User: The target is an ArsR family transcriptional regulator from Epsilonproteobacteria: MDRFLQTSGALYDETRVKILRFLLENGASCVCELQSSLDLGQSRLSRHLKILKDAGFLTSKREGKWIYYDLSKDLDPLQQCALEVIKQLPIDLPNKMKECSI

The starting nanobody, numbered sequentially, is: QVKLQESGGGLVQPGESLTLSCAVSVRDLDFDLMGWYRQAPGKQREMVASIDMDGDTRYLDSVKGRFTVSRDNTKNTVKLQMNSLKPEDTAIYYCNAFRVLPRGYYDYWGQGTQVTVSS

Computed backbone of the complex, before any changes:
């Protein structure tokens, strides 16, 4: 029950669905790429990323000086099904606008 | 070195109240999100309450109306007021502070404080 509700709660937000779709289309992305591409302020992006991370949708890794967020490789069947549905949603996202630069 | 230290835990009777507090060792570091998680023996850690820089709060459904999270951004402290405590609230409570930066993120956890509500 708790895991199901956590997953459902993480998906119950238009912005979080857009973040997941962006990562499906563009792969691992840093904060500045997510902020500029999705037009999000830092505080709001941080909450969304934390919620998605806590629910198990996201992983992060350090490559050099940058942290990249990506979809987790250890998704459960509910999470995987949700991502497959998100792939099919009629959502238009801008292309990745800026890469993080050192 | 950022350290989070919880305080205010203890043993109480059902229906009583506790206030947890969390102090961050560095005052110059802003966090986008602060909050409280808990873990009972044999269970996964769960978010109990969170509060962002704008004061927006989120709560675990089972604690809504009983728990209140607050923060003081000038002191980098977060508190959890726990009212009408129940035996099922028994757990180790952890403070969390989270911030995402262009070159990294901060995801800091305290050591935890025990809250025990006797049955």
């Amino acid at each position: 029950m708790d895991r199901f509700l956590q997953t459902s709660g993480a998906l119950y937000d238009e912005t979080r669905v857009k973040i997941l779709r962006f990562l499906l289309e563009n792969g691992a992305s840093c904060v500045c790429e997510l902020q500029s591409s999705l037009d999000l302020g830092q505080s709001r992006l941080s909450r969304h990323l934390k919620i998605l991370k806590d629910a198990g949708f996201l992983t992060s890794k350090r490559e050099g000086k940058w942290i990249y967020y990506d979809l987790s490789k250890d998704l459960d069947p509910l999470q995987q099904c949700a991502l497959e549905v998100i792939k099919q949603l009629p959502i238009d996202l801008p292309n990745k606008m800026k890469e993080c630069s050192i | 070195q950022v350290k989070l230290q919880e305080s205010g835990g203890g043993l109480v009777q059902p229906g009583e109240s506790l206030t947890l507090s969390c102090a961050v060792s560095v005052r110059d570091l802003d966090f986008d999100l602060m909050g409280w998680y808990r873990q009972a023996p044999g269970k996964q850690r769960e978010m109990v309450a969170s509060i962002d820089m704008d004061g927006d709060t989120r709560y675990l459904d089972s604690v809504k109306g009983r728990f209140t999270v607050s923060r003081d951004n000038t002191k980098n402290t977060v508190k959890l007021q726990m009212n009408s405590l129940k035996p099922e609230d028994t757990a180790i409570y952890y403070c969390n502070a989270f911030r995402v930066l262009p070159r990294g993120y901060y995801d800091y956890w305290g050591q935890g404080t025990q809250v025990t509500v006797s049955s």

Model: All structures and binding effects here are computed, not measured.

User: Would L33Y in CDR1 and D56N in CDR2 tighten or loosen the grip? The start has no reliable pose to show their contacts.

Model: Loosen it, by prediction. This design also lacks a reliable pose, so contacts offer no explanation. The start remains the running best.

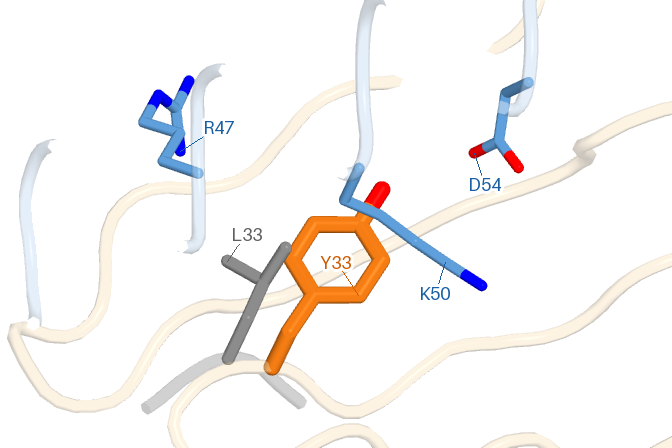
L33Y near target R47, K50 and D54, with old side chains gray, new ones orange and target residues blue. Throughout, dashed lines are the polar contacts of just the one model drawn; some don't hold up in repeat predictions, and the text doesn't count them.

User: Label M53F and R58I in CDR2, with Y105R and Y106E in CDR3, as gain, loss or neutral. The old contacts are again unknown.

Model: A predicted gain, and the new running best. E106 forms a salt bridge with target K53 and hydrogen-bonds to target S60 and Y69. I58 rests against target R47, while F53 and R105 graze target S43 and I67, respectively. Adding an acid and removing a positive charge near R47 plausibly suit this basic surface.

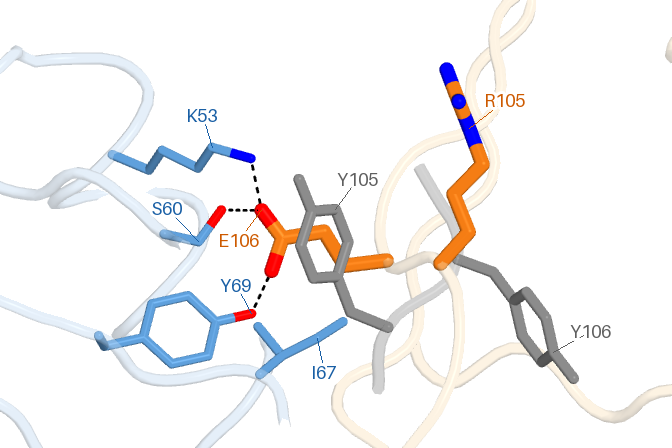
Y106E and Y105R near target K53, S60, I67 and Y69.

User: Should I worry about S50A and R99S? S50 hydrogen-bonds to target R47; R99 has no steady contact.

Model: No, predicted binding improves, and both edits carry forward. Neither new residue holds a contact, but target R47 trades a hydrogen bond with the binder's D56 backbone for a salt bridge with binder D52. That, or the reduced positive charge, may help.

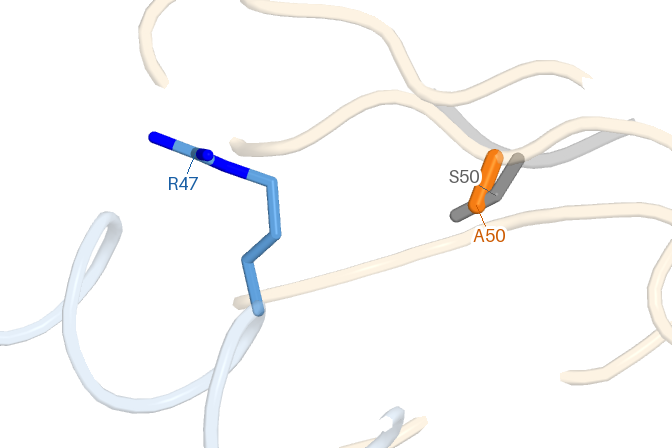
S50A near target R47.

User: Do D32T, L33N, N96E and F98H tighten the grip or loosen it? D32 hydrogen-bonds to target Q42, L33 lies against target R47 and K50, N96 grazes K50, and F98 presses on target S46 and K50.

Model: They are predicted to loosen it greatly, leaving no reliable pose. Making hydrophobic L33 and F98 polar may sacrifice packing, though no edit is isolated.

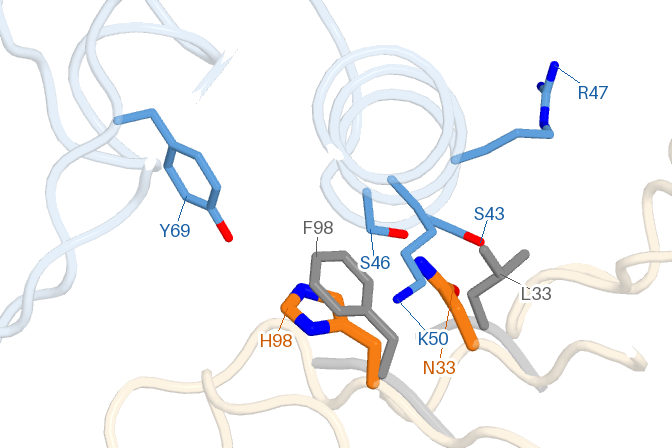
F98H and L33N on the earlier pose, near target S46, R47 and K50.

User: Gain, loss or neutral for D32R, L101F, P102L and D107G? D32 contacts target Q42 and S46; L101, target V31, Q42 and W66; P102, target I67. D107 pairs with target K50.

Model: A large predicted loss, with no dependable pose. Removing acids and adding arginine probably suits this positive surface poorly.

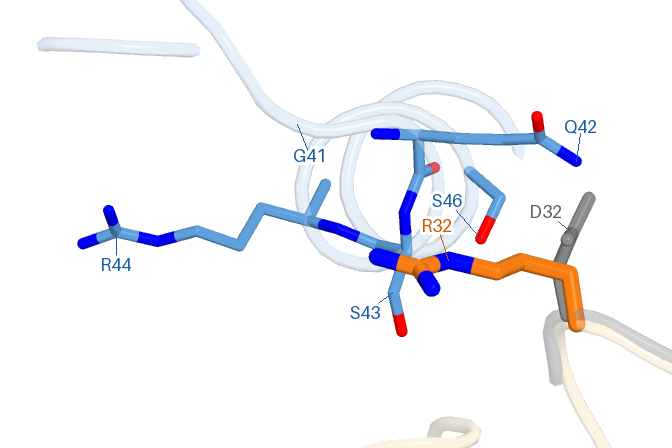
D32R on the earlier pose, near target Q42, S43, R44 and S46.

User: Might D54E and D107Y wreck binding? Binder D54 brushes target S43, and D107 salt-bridges to target K50.

Model: Yes, predicted binding falls sharply and the pose becomes uncertain. D54E keeps its charge, so the likelier cause is tyrosine's inability to form that salt bridge.

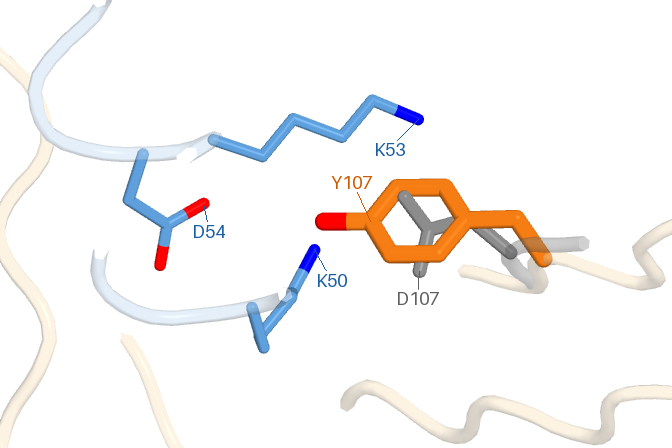
D107Y on the earlier pose, near target K50, K53 and D54.

User: Tighter or looser with L33F and D54S? L33 sits against target R47 and K50, and binder D54 skims target S43.

Model: Much looser in the prediction, without a settled pose. The ring may crowd the target helix, or the lost negative charge may matter.

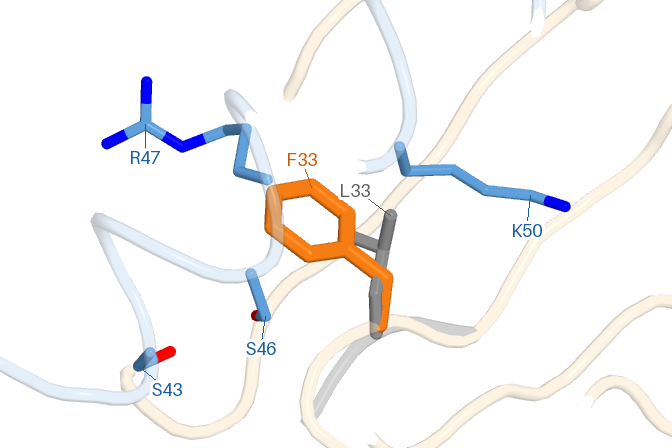
L33F on the earlier pose, near target S46, R47 and K50.

User: How would you label D32L, D52A, L101E and E106Y? D32 bonds to target Q42, D52 and E106 pair with target R47 and K53, and L101 contacts target V31, Q42 and W66.

Model: A large computed loss, with no trustworthy pose. Stripping the bonding acids while putting charge against hydrophobic V31 and W66 could hurt in several ways.

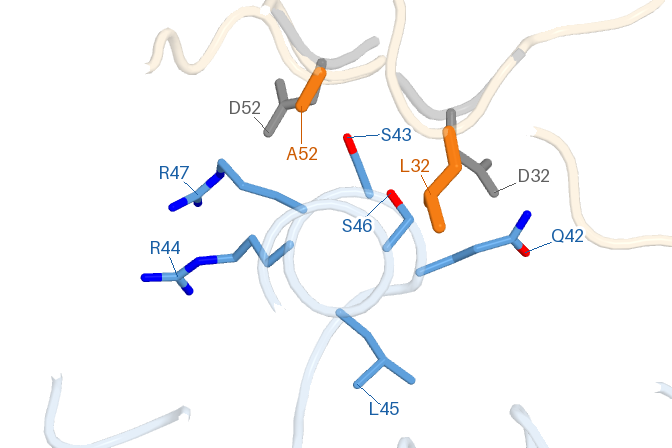
D32L and D52A on the earlier pose, near target Q42, S43, S46 and R47.

User: Are V100I and E106W cause for concern? V100 nestles against target V31, Q42 and S46; E106 bonds to target K53, S60 and Y69.

Model: Yes, binding is predicted to worsen. I100 additionally reaches target L45, L49 and Y69, but W106 only grazes target R62, and binder G104 loses its backbone bond to R62. The extra packing apparently cannot replace the polar bonds.

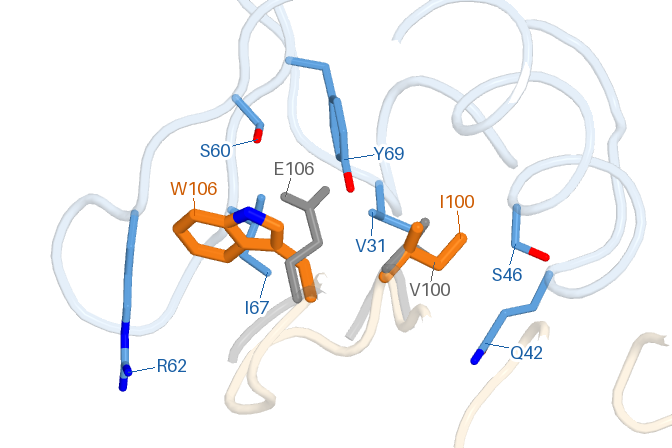
V100I and E106W near target V31, Q42, R62 and Y69.

User: Would A50S and E106D tighten or loosen things? A50 has no steady contact; E106 bonds to target K53, S60 and Y69.

Model: Tighten them, as modelled, giving a new running best. The shorter D106 keeps those bonds. S50 regains target R47, binder D52 loses it, and L33 adds packing on target S46. Aspartate may fit better, or serine may help here despite its earlier removal in an improved design.

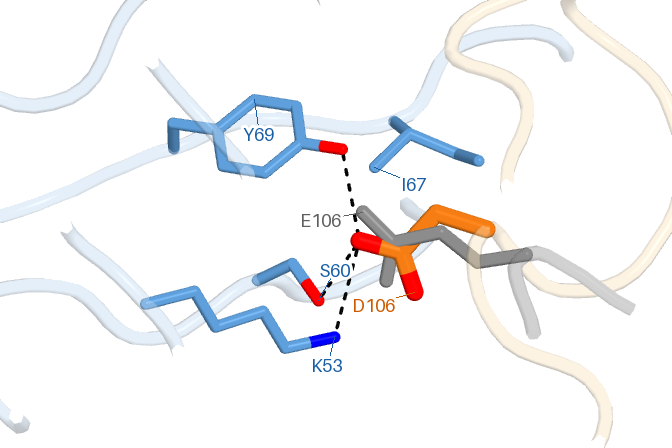
E106D near target K53, S60, I67 and Y69.

User: Classify S50G with G104Y. S50 hydrogen-bonds to target R47, and G104 lightly touches target R62 and I67.

Model: A large predicted loss, and no reliable pose. Tyrosine may overcrowd the loop, while glycine at 50 cannot make the side-chain bond.

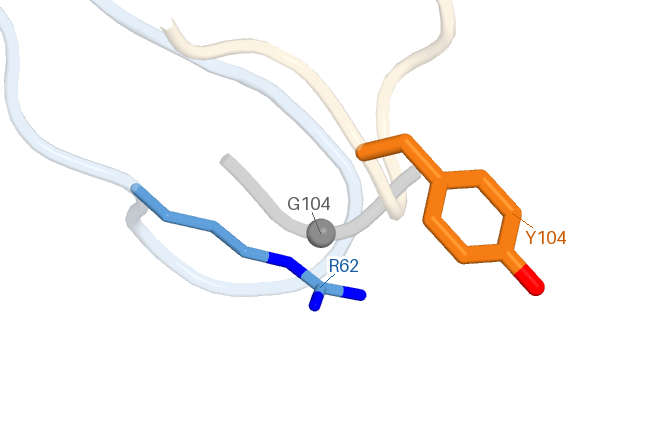
G104Y on the earlier pose, near target R62.

User: Could T57F and I58L spoil binding? T57 has no lasting contact, and I58 leans on target R47.

Model: No, predicted binding stays about the same. L58 keeps that packing, F57 just brushes R47, and L33 leaves target S46. Either aliphatic residue seems adequate at 58. The running best is unchanged.

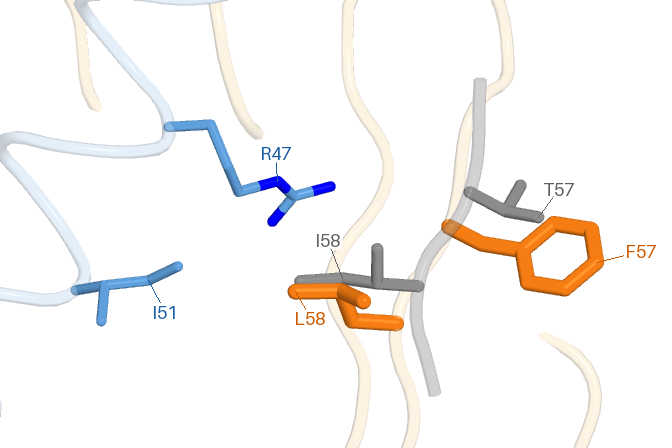
I58L and T57F near target R47 and I51.

User: What do N96E and D106L do to the grip? N96 grazes target K50; D106 bonds to target K53, S60 and Y69.

Model: They loosen it greatly, by prediction. E96 gains a salt bridge with K50, but L106 merely rests on target I67. An acid elsewhere seemingly cannot replace the network at 106.

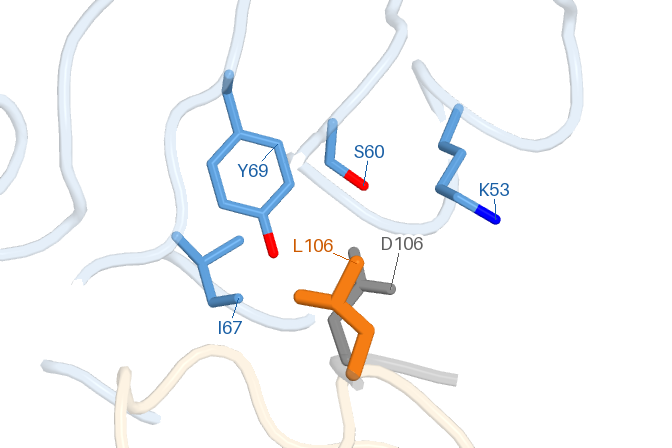
D106L near target K53, S60, I67 and Y69.

User: Gain, loss or neutral for L33M and D106E? L33 contacts target S46, R47 and K50; D106 bonds to target K53, S60 and Y69.

Model: A predicted loss. M33 retains only R47, E106 touches only target I67, and binder D52 replaces S50 in bonding to R47. Glutamate made the bonds at 106 earlier, so methionine may be shifting the pose.

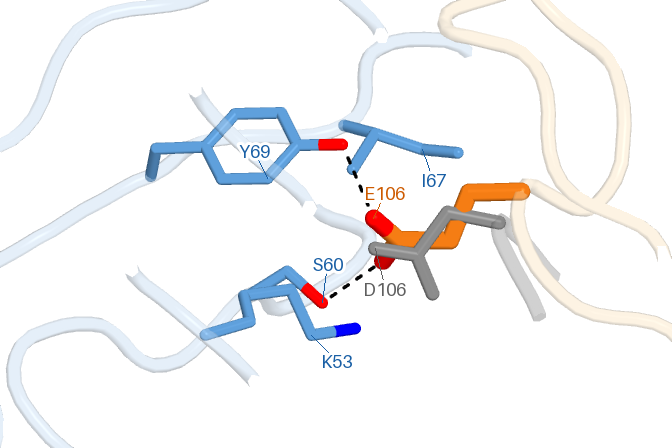
D106E near target K53, S60, I67 and Y69.

User: Should S50G and P102N worry me? S50 bonds to target R47, and P102 sits against target W66.

Model: Yes, modelled binding is far worse. N102 makes a backbone hydrogen bond to target R62 but leaves W66, G50 holds no contact, and L33 slips off target S46 and R47. Both edits may add unwanted flexibility.

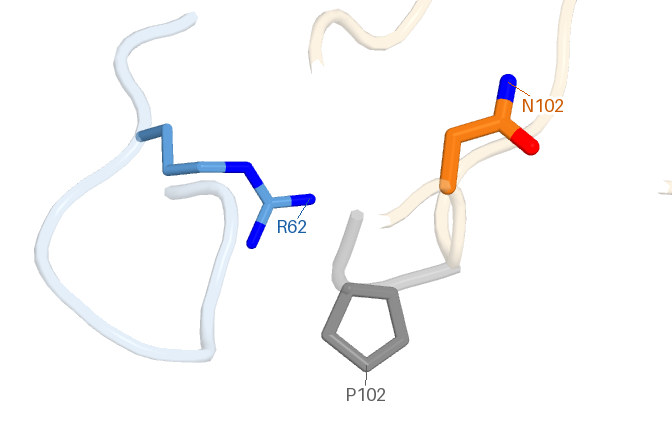
P102N near target R62, with the old binder laid onto the new pose.

User: Tighter or looser with S99N, V100G, G104L and D107A? S99 has no steady contact, V100 meets target V31, Q42 and S46, G104 skims target R62 and I67, and D107 pairs with target K50 and K53.

Model: Far looser, as computed, with no dependable pose. Lost packing, lost salt bridges and bulk at 104 could all contribute.

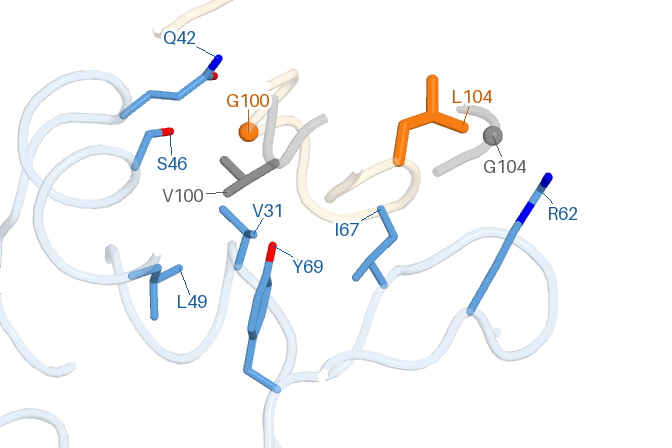
V100G and G104L on the earlier pose, near target V31, Q42, R62 and I67.

User: What label fits T57R and G104S? T57 holds no contact; G104 brushes target R62 and I67.

Model: A predicted gain, and the new running best. The edited positions' contacts are unchanged and L33 leaves target S46, but binder R103 gains backbone hydrogen bonds to target R62 and K65. Serine may steady the loop, though T57R could contribute.

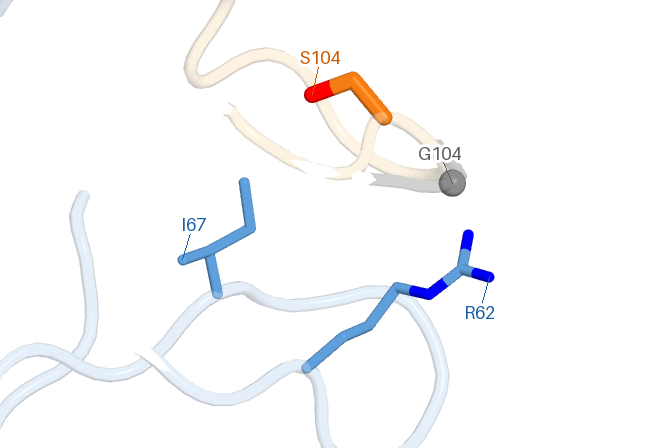
G104S near target R62 and I67.

User: Might F98W and S104D harm binding? F98 presses on target S46 and K50; S104 grazes target R62 and I67.

Model: Yes, binding is expected to weaken. W98 hydrogen-bonds to S46 and contacts target L49, K50, K53 and Y69, while D104 only brushes R62. However, D32 loses its packing on target Q42, and R103 its bond to target K65. The larger side chains may displace neighboring contacts.

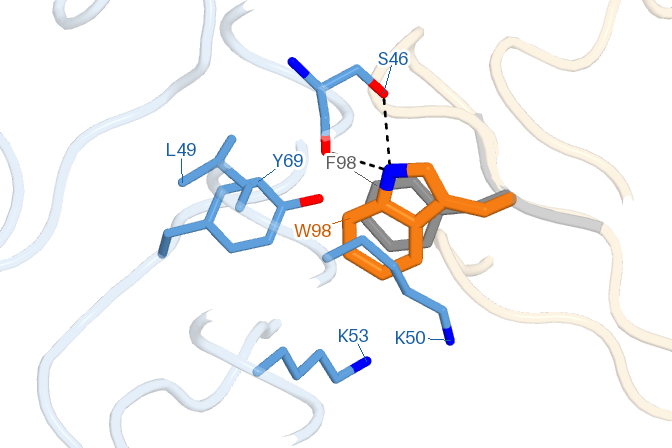
F98W near target S46, L49, K50, K53 and Y69.

User: Which design is best overall?

Model: The one carrying M53F, T57R, R58I, R99S, G104S, Y105R and Y106D, with S50 restored. It has a confidently modelled interface and is predicted to bind far better than the start: QVKLQESGGGLVQPGESLTLSCAVSVRDLDFDLMGWYRQAPGKQREMVASIDFDGDRIYLDSVKGRFTVSRDNTKNTVKLQMNSLKPEDTAIYYCNAFSVLPRSRDDYWGQGTQVTVSS

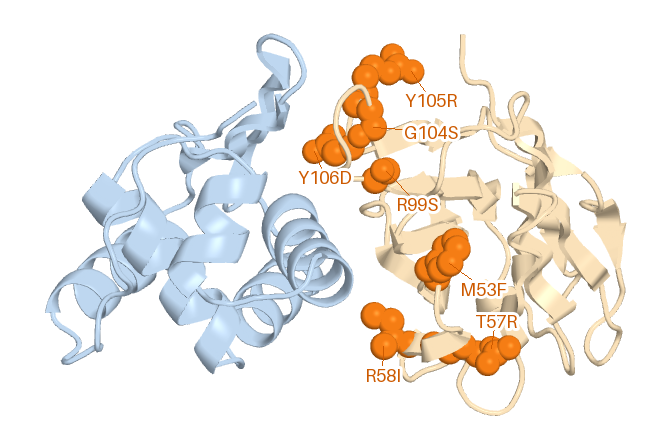
The final complex, with the target pale blue, the binder pale orange and changed side chains as orange spheres.

User: What does this target want from a binder?

Model: The predictions favor CDR3 acids facing its lysines: D106 for target K53, S60 and Y69, and D107 for target K50 and K53. Hydrogen bonds come from D32 to target Q42 and S46, S50 to target R47, and framework Y37 to target K50 and D54.

They also favor moderate hydrophobic side chains: L33, I58 and F98 along the helix bearing target S46, R47 and K50, and V100, L101 and P102 against target V31, Q42 and W66. A small residue at 104 seems to let R103's backbone bond to target R62 and K65.

Although edits always came in groups, the predictions argue against removing the acids at 32, 106 or 107, replacing L33, putting glycine at 50 or adding bulk at 104.